Student: The target is a nuclear transport factor 2 family protein from Acidimicrobiales.

Target sequence: MDAPNPEVTQAVVDRVLIDSLQRAYADGVTRRSWGDVASLFLPDATVSLDLVTRPSIELDGPDAIVGFIGPAVDDFEFFEFAIVNSYVDLWPGADPTLATSRVFMCELRVPRGSKERSDAFGRYDDTYRKVDGTWRIASRRYRSLARFPDGTIHPFGG

Starting minibinder: MGRLRFRQLSRKITPERFERLKEAFRSLFGEPDDDVEVLVFRVRDREGKVWLVAYQTRSPLTGERRAVLIDPETGEYREVPAEEYSPY

Here is the predicted structure of the unmutated complex.
């Protein structure tokens, strides 16, 4: 009990690294630095965008992911991505190269040509893989929870 | 033509299906303007069926967004509301 268990120490390190990865995503999309954003995903990463009342959009690979997001963000004069809260589950099945998370997030936005806010609130269910000592996003499922000003609310993704 | 306005966002769309989706878009809307992109991707409905979409980004000239949905199995296609296929 005098020294930290090496497994506990590694768990703290991995949580910090995954938290930093999540913050790097928020930073990159806010700066519209799509190269930085793409680098956070594995080459075989997938993203599913579930808007609840609409078919889910399915994107394969980092270039597709940022190729979709970039033009969408360009519709906004103002765009900030915020992490509201994140919960990380390390090493499912005792595999130290895997992790999952539940991230509540929002996009604070003003469309070009408008003075009205257009805010979107959602949830990411992410998986991560550590490859050569680096954690990257392996998969993401986005589910829309609420959008304003249109007043659409989908508690828990329908 | 040699203009590449269509950007494929899924490696699960075959080249043949990609060409068919481009033809469907052009049949409904004509050639896209130089200042837009047409994003080509897959969507999955609640029953699990996968559809293909061509989504035109906002035109700086007209302000319009456009979308076409195609059934990859039958080739049938139709115009759909573009706002339903934008994450924003």
């Amino acid at each position: 009990m005098d020294a930290p268990n090496p497994e506990v120490t590694q768990a703290v390190v991995d949580r910090v690294l995954i938290d930093s990865l999540q913050r790097a995503y928020a930073d990159g999309v806010t700066r519209r630095s799509w190269g930085d954003v793409a680098s956070l995903f594995l080459p075989d990463a997938t993203v599913s965008l579930d808007l609840v009342t609409r078919p889910s959009i399915e994107l394969d690979g980092p270039d597709a992911i940022v190729g979709f997001i970039g033009p969408a963000v360009d519709d906004f004069e103002f765009f900030e991505f915020a992490i509201v809260n994140s919960y990380v589950d390390l090493w499912p099945g005792a595999d130290p190269t895997l992790a999952t998370s539940r991230v509540f997030m929002c996009e604070l936005r003003v469309p070009r040509g408008s003075k009205e806010r257009s805010d979107a609130f959602g949830r990411y269910d992410d998986t991560y893989r550590k490859v050569d000592g680096t954690w990257r996003i392996a998969s993401r499922r986005y589910r829309s929870l609420a959008r304003f000003p249109d007043g659409t609310i989908h508690p828990f993704g329908g | 033509m040699g203009r590449l306005r269509f950007r494929q966002l899924s490696r699960k769309i075959t080249p043949e299906r990609f060409e068919r989706l481009k033809e469907a878009f052009r049949s409904l809307f004509g050639e896209p303007d130089d200042d837009v992109e047409v994003l080509v991707f897959r969507v999955r409905d609640r029953e699990g069926k996968v559809w293909l979409v061509a989504y035109q980004t906002r035109s700086p000239l007209t302000g319009e967004r456009r979308a076409v949905l195609i059934d990859p199995e039958t080739g049938e296609y139709r115009e759909v509301p573009a706002e339903e296929y934008s994450p924003y």

Tutor: The structures and all changes in binding are computational predictions, with no measurement to confirm them.

Student: Does S10M in the binder favour or disfavour binding?

Tutor: It is predicted to do neither. The binder's S10, in a loop, hydrogen bonds to the target's D60. Methionine loses that bond and only grazes the target's D60 and A64, so the bond seems dispensable. The starting design remains the current lead.

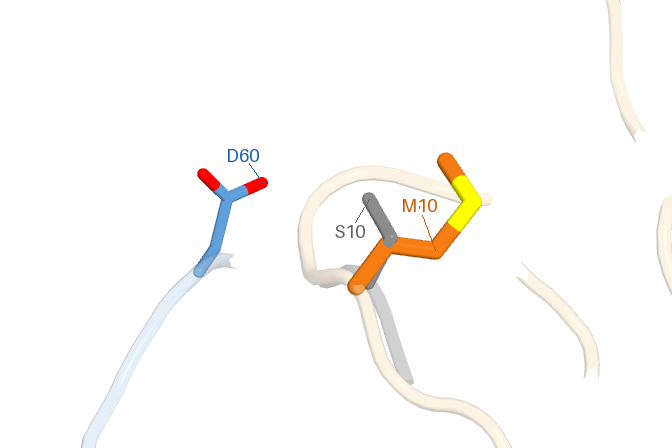
S10M beside target D60, with the old side chain gray, the new one orange and target residues blue. These views use one predicted model apiece and draw its polar contacts as dashes; the text counts only contacts that most of the models share.

Student: Does the R46N and E84F variant enhance binding?

Tutor: No, predicted binding is about the same, and neither mutation is kept. Both sit in loops. Asparagine gives up R46's hydrogen bond to the backbone of target V52, while phenylalanine rests against target R54, which E84 hardly reaches. A loss and a gain may cancel, or both may be minor.

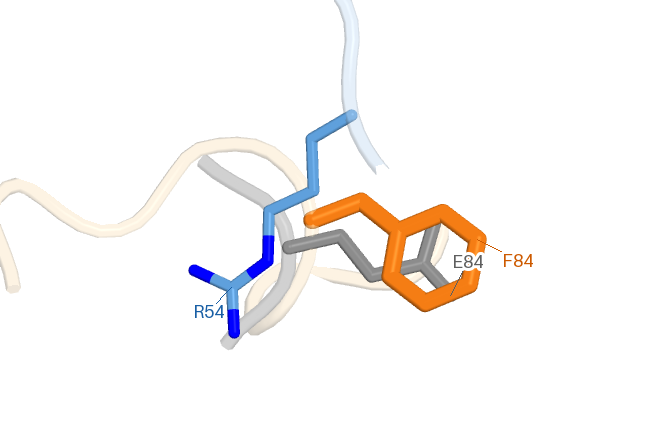
E84F beside target R54.

Student: Tell me what R65E with Y85E does to affinity.

Tutor: The pair lowers predicted affinity and is dropped. Binder R65 forms a salt bridge with target D75, and glutamate puts like charges together instead. Binder Y85 lies against target P55, whereas E85 just brushes target T53. Either the repulsion or the lost aromatic packing at these loop positions could be responsible.

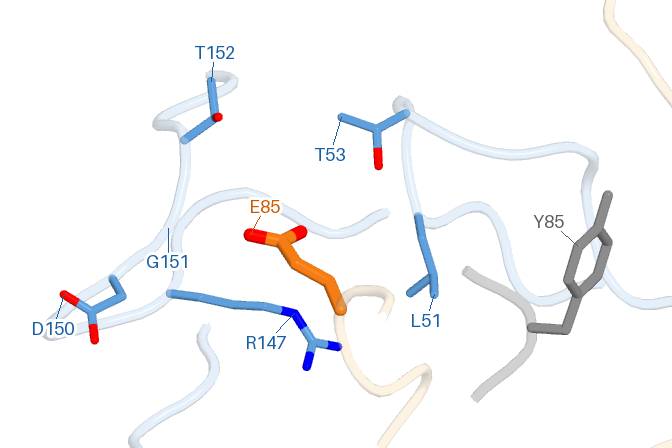
Y85E with target L51, T53, R147, D150, G151 and T152, the old binder laid onto the new pose.

Student: Is L39M with V43K harmful or helpful to the complex?

Tutor: Very harmful, by the prediction, so the current lead stays. Both are on the binder's second strand, where L39 contacts target F68 and V43 nestles against target P55, S56 and I57. The variant has no reliable binding pose, so its contacts are unknown. A long, charged lysine plausibly fits badly in valine's largely nonpolar site, but L39M may contribute.

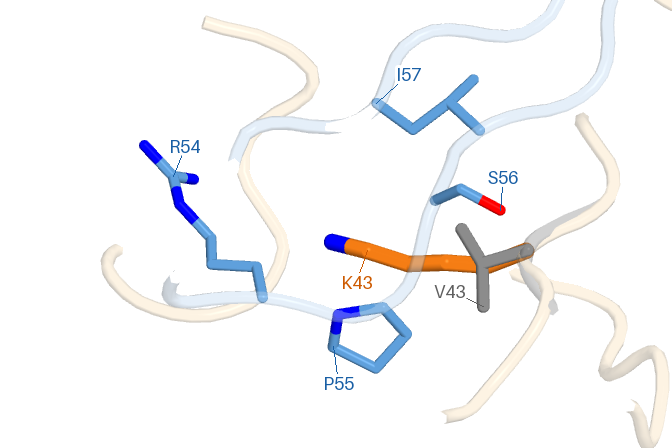
V43K with target R54, P55, S56 and I57.

Student: Would V43L with R46T count as affinity maturation?

Tutor: No, predicted affinity erodes sharply, and the pair is discarded. Again the binder cannot be placed with confidence. Losing R46's bond to target V52 is tolerated in the R46N variant, which casts suspicion on V43L. Leucine is hydrophobic, but it is longer than valine and lacks the beta branching that suits a strand.

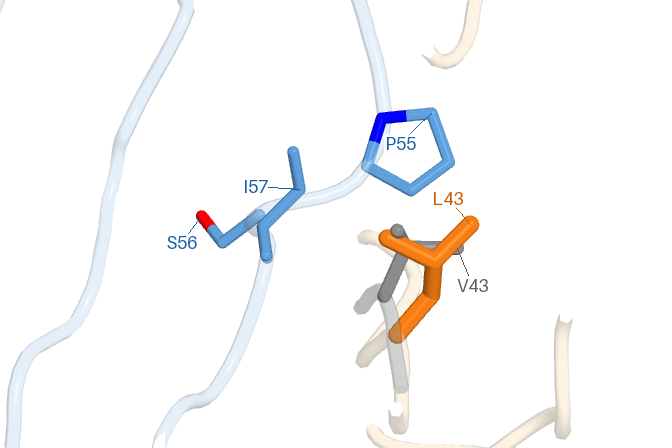
V43L with target P55, S56 and I57.

Student: Does F41M with V43Y improve affinity?

Tutor: No, predicted affinity drops steeply, and neither is kept. Binder F41, also on the second strand, normally presses against target I57 and F68, but this variant yields no trustworthy pose. Lysine, leucine and tyrosine are all larger than valine, so I infer that space at position 43 is tight, although each comes with a second mutation.

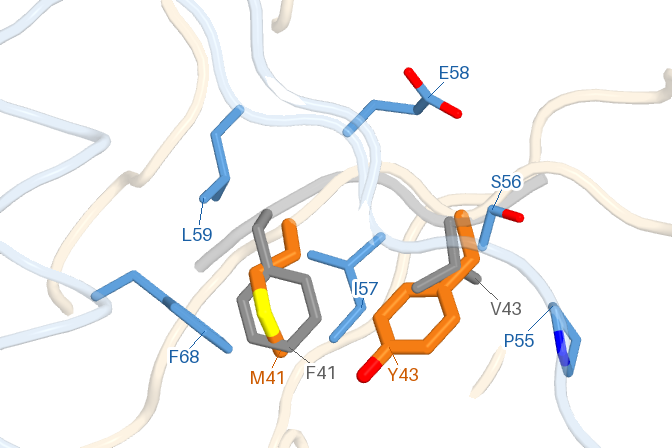
V43Y and F41M with target P55, S56, I57, E58, L59 and F68.

Student: Does L39A with F41M favour or disfavour binding?

Tutor: It disfavours binding in the prediction, and the current lead stands. M41 still reaches target I57 and F68, but alanine loses L39's contact with F68. Thinner hydrophobic cover over that ring is a likely cause, though the two mutations cannot be separated. F41M here leaves a defined pose, which adds to the suspicion on V43Y.

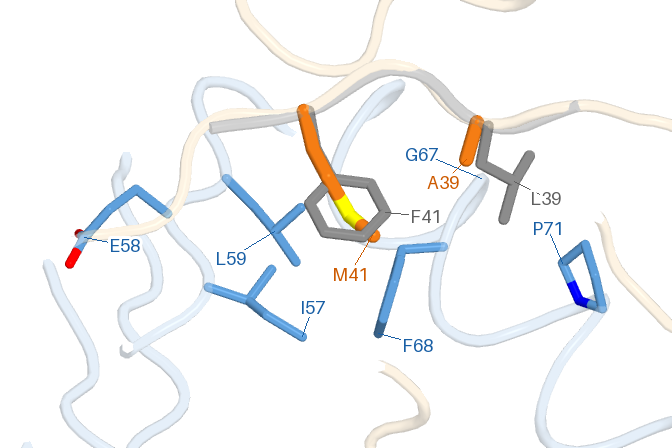
F41M and L39A with target I57, E58, L59, G67, F68 and P71.

Student: Does the L21A and L69E variant enhance binding?

Tutor: Yes, it enhances predicted binding and becomes the current lead. Position 21 is in the binder's first helix and 69 in its fourth strand, and neither holds a steady target contact before or after. Elsewhere, binder T57 gains packing with target P71, and binder R42 loses packing with target E58. A subtle adjustment of the fold is possible, but the contacts do not explain the gain.

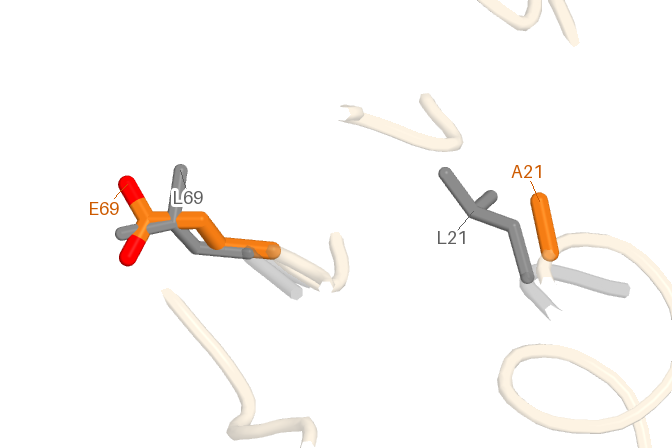
L69E and L21A, with no target residue near enough to draw.

Student: What does F41Y with R58H do to affinity?

Tutor: It lowers predicted affinity greatly, so both are dropped. Tyrosine still contacts target I57 and F68, and binder loop position 58 only skims target D75 as either residue. The contacts therefore offer little explanation. Burying a hydroxyl among nonpolar side chains could be costly, as could removing a positive charge near D75.

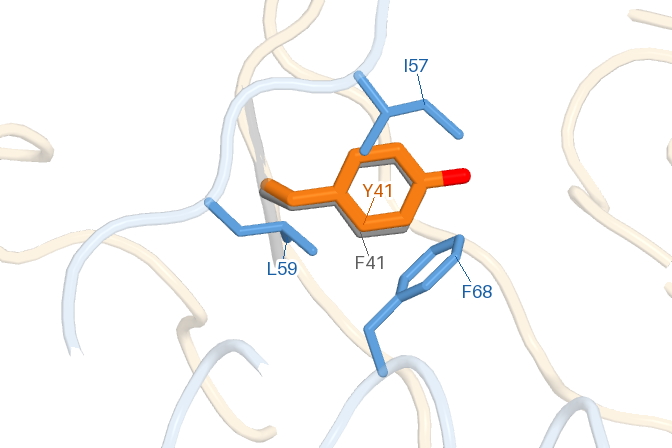
F41Y with target I57, L59 and F68.

Student: Is Q8E harmful or helpful?

Tutor: Neither; it is predicted to be roughly neutral and is not kept. This position on the binder's first strand has no lasting target contact with either side chain. Binder R44 loses its salt bridge to target E58 and binder S10 gains packing with target D60, to little net effect.

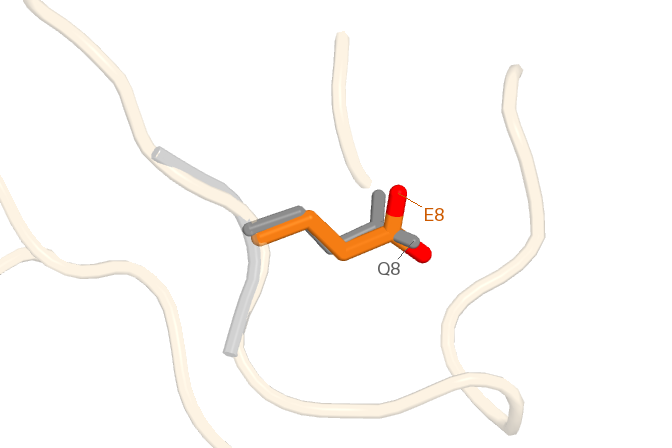
Q8E, with no target residue near enough to draw.

Student: Would E84D with Y88F mature affinity?

Tutor: No, predicted affinity stays flat, and the current lead is unchanged. In the binder's tail, D84 keeps the packing with target R54 and adds a salt bridge to it. F88 retains the tyrosine's contact with target A72 and its backbone hydrogen bond to target R147, and also reaches target I69, V73 and E107. Extra contacts need not mean a better design.

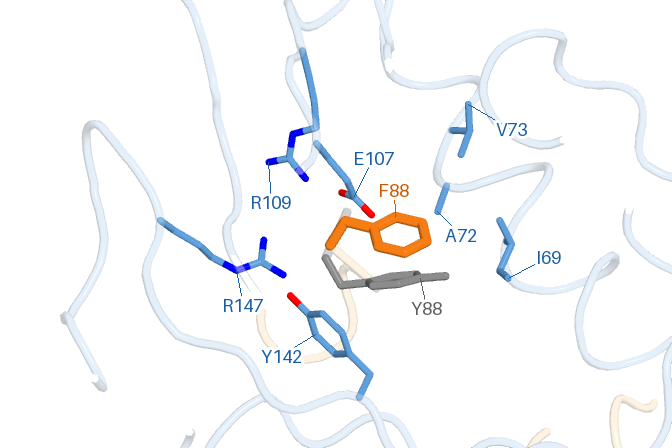
Y88F with target I69, A72, V73, E107, R109, Y142 and R147.

Student: Does P87D improve affinity?

Tutor: Yes, predicted affinity improves, and this variant becomes the current lead. Binder P87, in the same tail, has a backbone hydrogen bond to target R147. Aspartate keeps it and adds salt bridges to target R109 and R147. The tail also settles differently: E84 meets target P55, while Y88 lies against target R54 and hydrogen bonds to the backbone of P55. This mutation comes alone, so it earns the credit, probably through charge pairing and perhaps through freeing the backbone from proline.

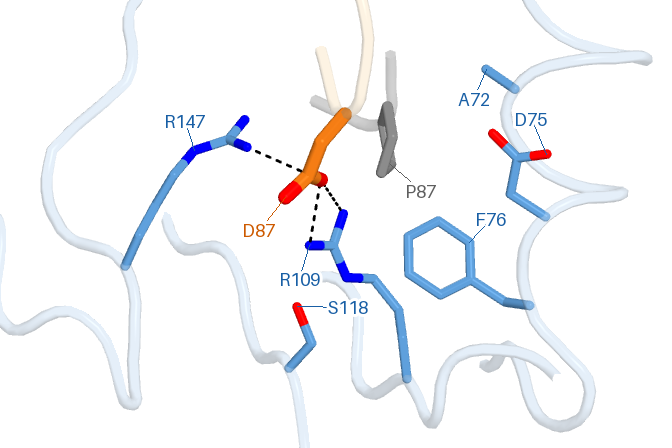
P87D with target A72, D75, F76, R109, S118 and R147.

Student: Does R42K favour or disfavour binding?

Tutor: Neither, in the prediction, so arginine stays. This residue on the binder's second strand hydrogen bonds to target E58, backbone to backbone. Lysine preserves that bond and the positive charge near target E58 and D60, which probably explains the tolerance.

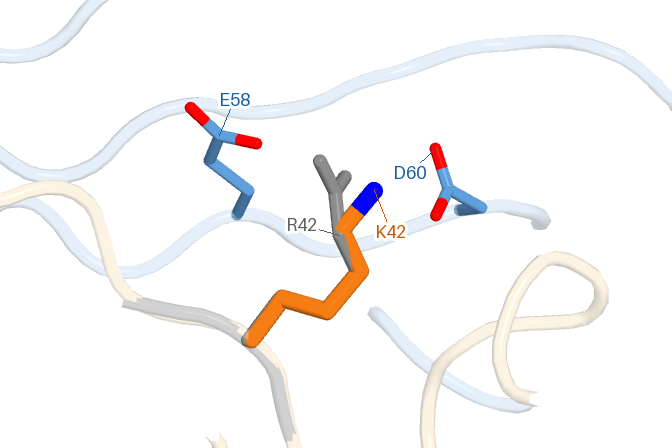
R42K with target E58 and D60.

Student: Does the L9V and E83M variant enhance binding?

Tutor: No, it greatly reduces predicted binding and is set aside. Binder L9 reaches from a loop to target L59, A64 and F68, and its backbone bonds to that of target D60. The shorter valine contacts only A64 and G67 and loses that bond. M83 loses E83's backbone hydrogen bond to target R54, and the tail's recent contacts with R54 and P55 disappear. Two parts of the interface loosen together, so neither mutation takes sole blame.

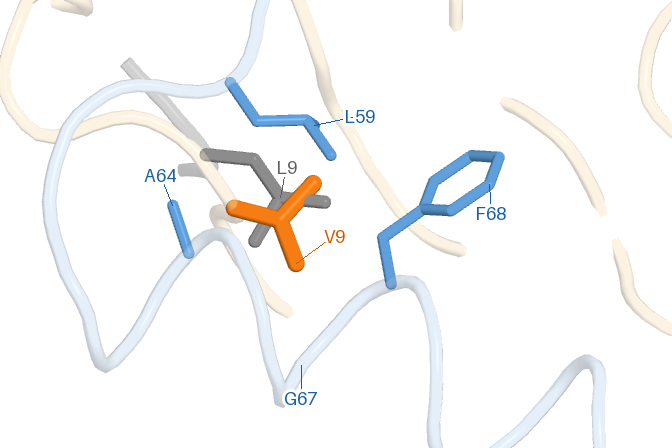
L9V with target L59, A64, G67 and F68.

Student: What does R46Y with R65K do to affinity?

Tutor: It leaves predicted affinity about unchanged, and neither is carried forward. Y46 keeps the hydrogen bond to the backbone of target V52, adds others to the backbones of target T53 and R54, and packs against R54, without evident benefit. K65 preserves the salt bridge with target D75, suggesting that either basic residue serves there.

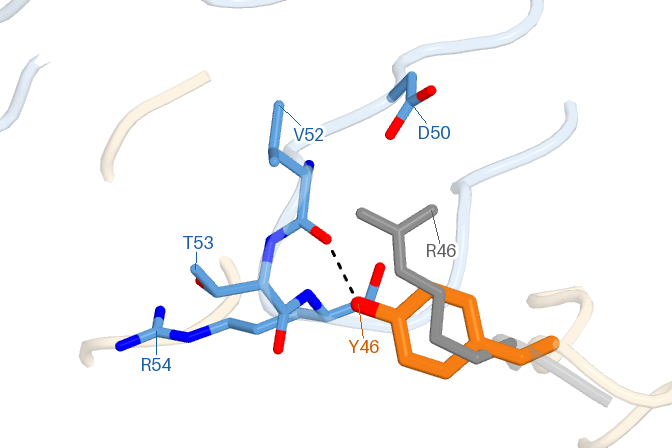
R46Y with target D50, V52, T53 and R54.

Student: Is V50P with E84K harmful or helpful?

Tutor: It is predicted to be helpful, and the variant becomes the current lead. Position 50, on the binder's third strand, has no steady target contact either way. K84 keeps the backbone hydrogen bond to target R54 and the packing with P55, but loses packing with R54. Meanwhile binder R42 and R44 pack against target E58, and R42 forms a salt bridge to it. Added positive charge might suit the target's acidic surface, but the contacts give no clear cause, and neither mutation is isolated.

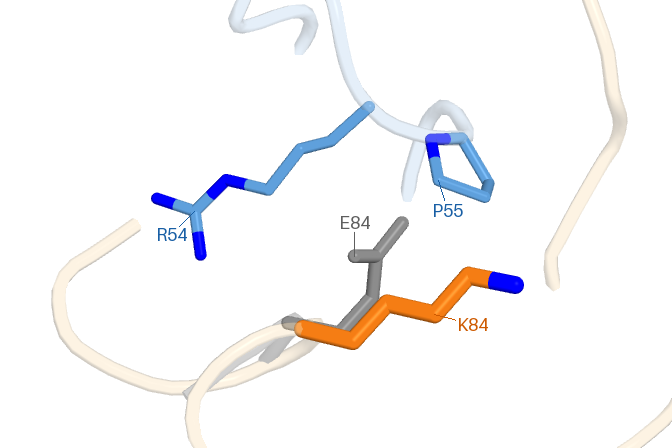
E84K with target R54 and P55.

Student: Which design is best overall?

Tutor: This last one, carrying L21A, V50P, L69E, E84K and P87D. It is predicted to bind far better than the starting design, with a confidently modelled interface.

Final sequence: MGRLRFRQLSRKITPERFERAKEAFRSLFGEPDDDVEVLVFRVRDREGKPWLVAYQTRSPLTGERRAVEIDPETGEYREVPAEKYSDY

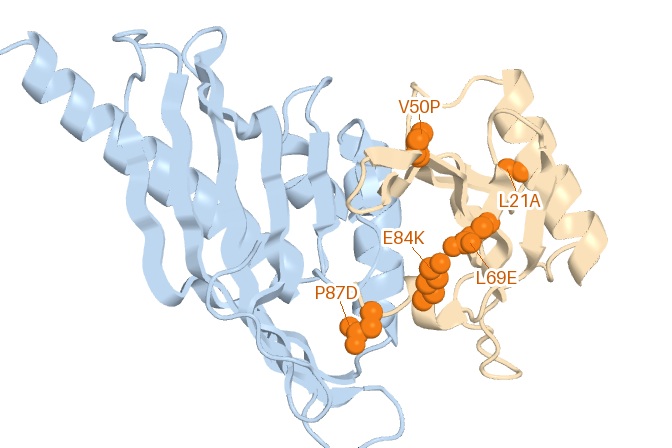
The final complex, with the target pale blue, the binder pale orange and side chains that differ from the start as orange spheres.

Student: What does this target want from a binder?

Tutor: The predictions favour a strand that pairs, through the backbones of binder R42 and R44, with target E58 and S56. Beside it they favour a hydrophobic cluster: binder L9, L39 and F41 over target F68 and its neighbours, and a compact valine at 43 against target P55 to I57.

Around that core they favour matched charges. Basic residues at binder 12, 42 and 44 face target D60 and E58, and arginine or lysine at 65 faces D75. Aspartate at 87, paired with target R109 and R147, is the one gain traced to a single mutation. The rest of the tail holds target R54 and P55 through backbone bonds and the rings of Y85 and Y88. Binder positions 8, 10, 46 and 84 appear more forgiving.

The predictions argue against enlarging position 43, shortening 9 or 39, adding a hydroxyl at 41, or placing acids at 65 and 85, though all of those warnings rest on paired mutations.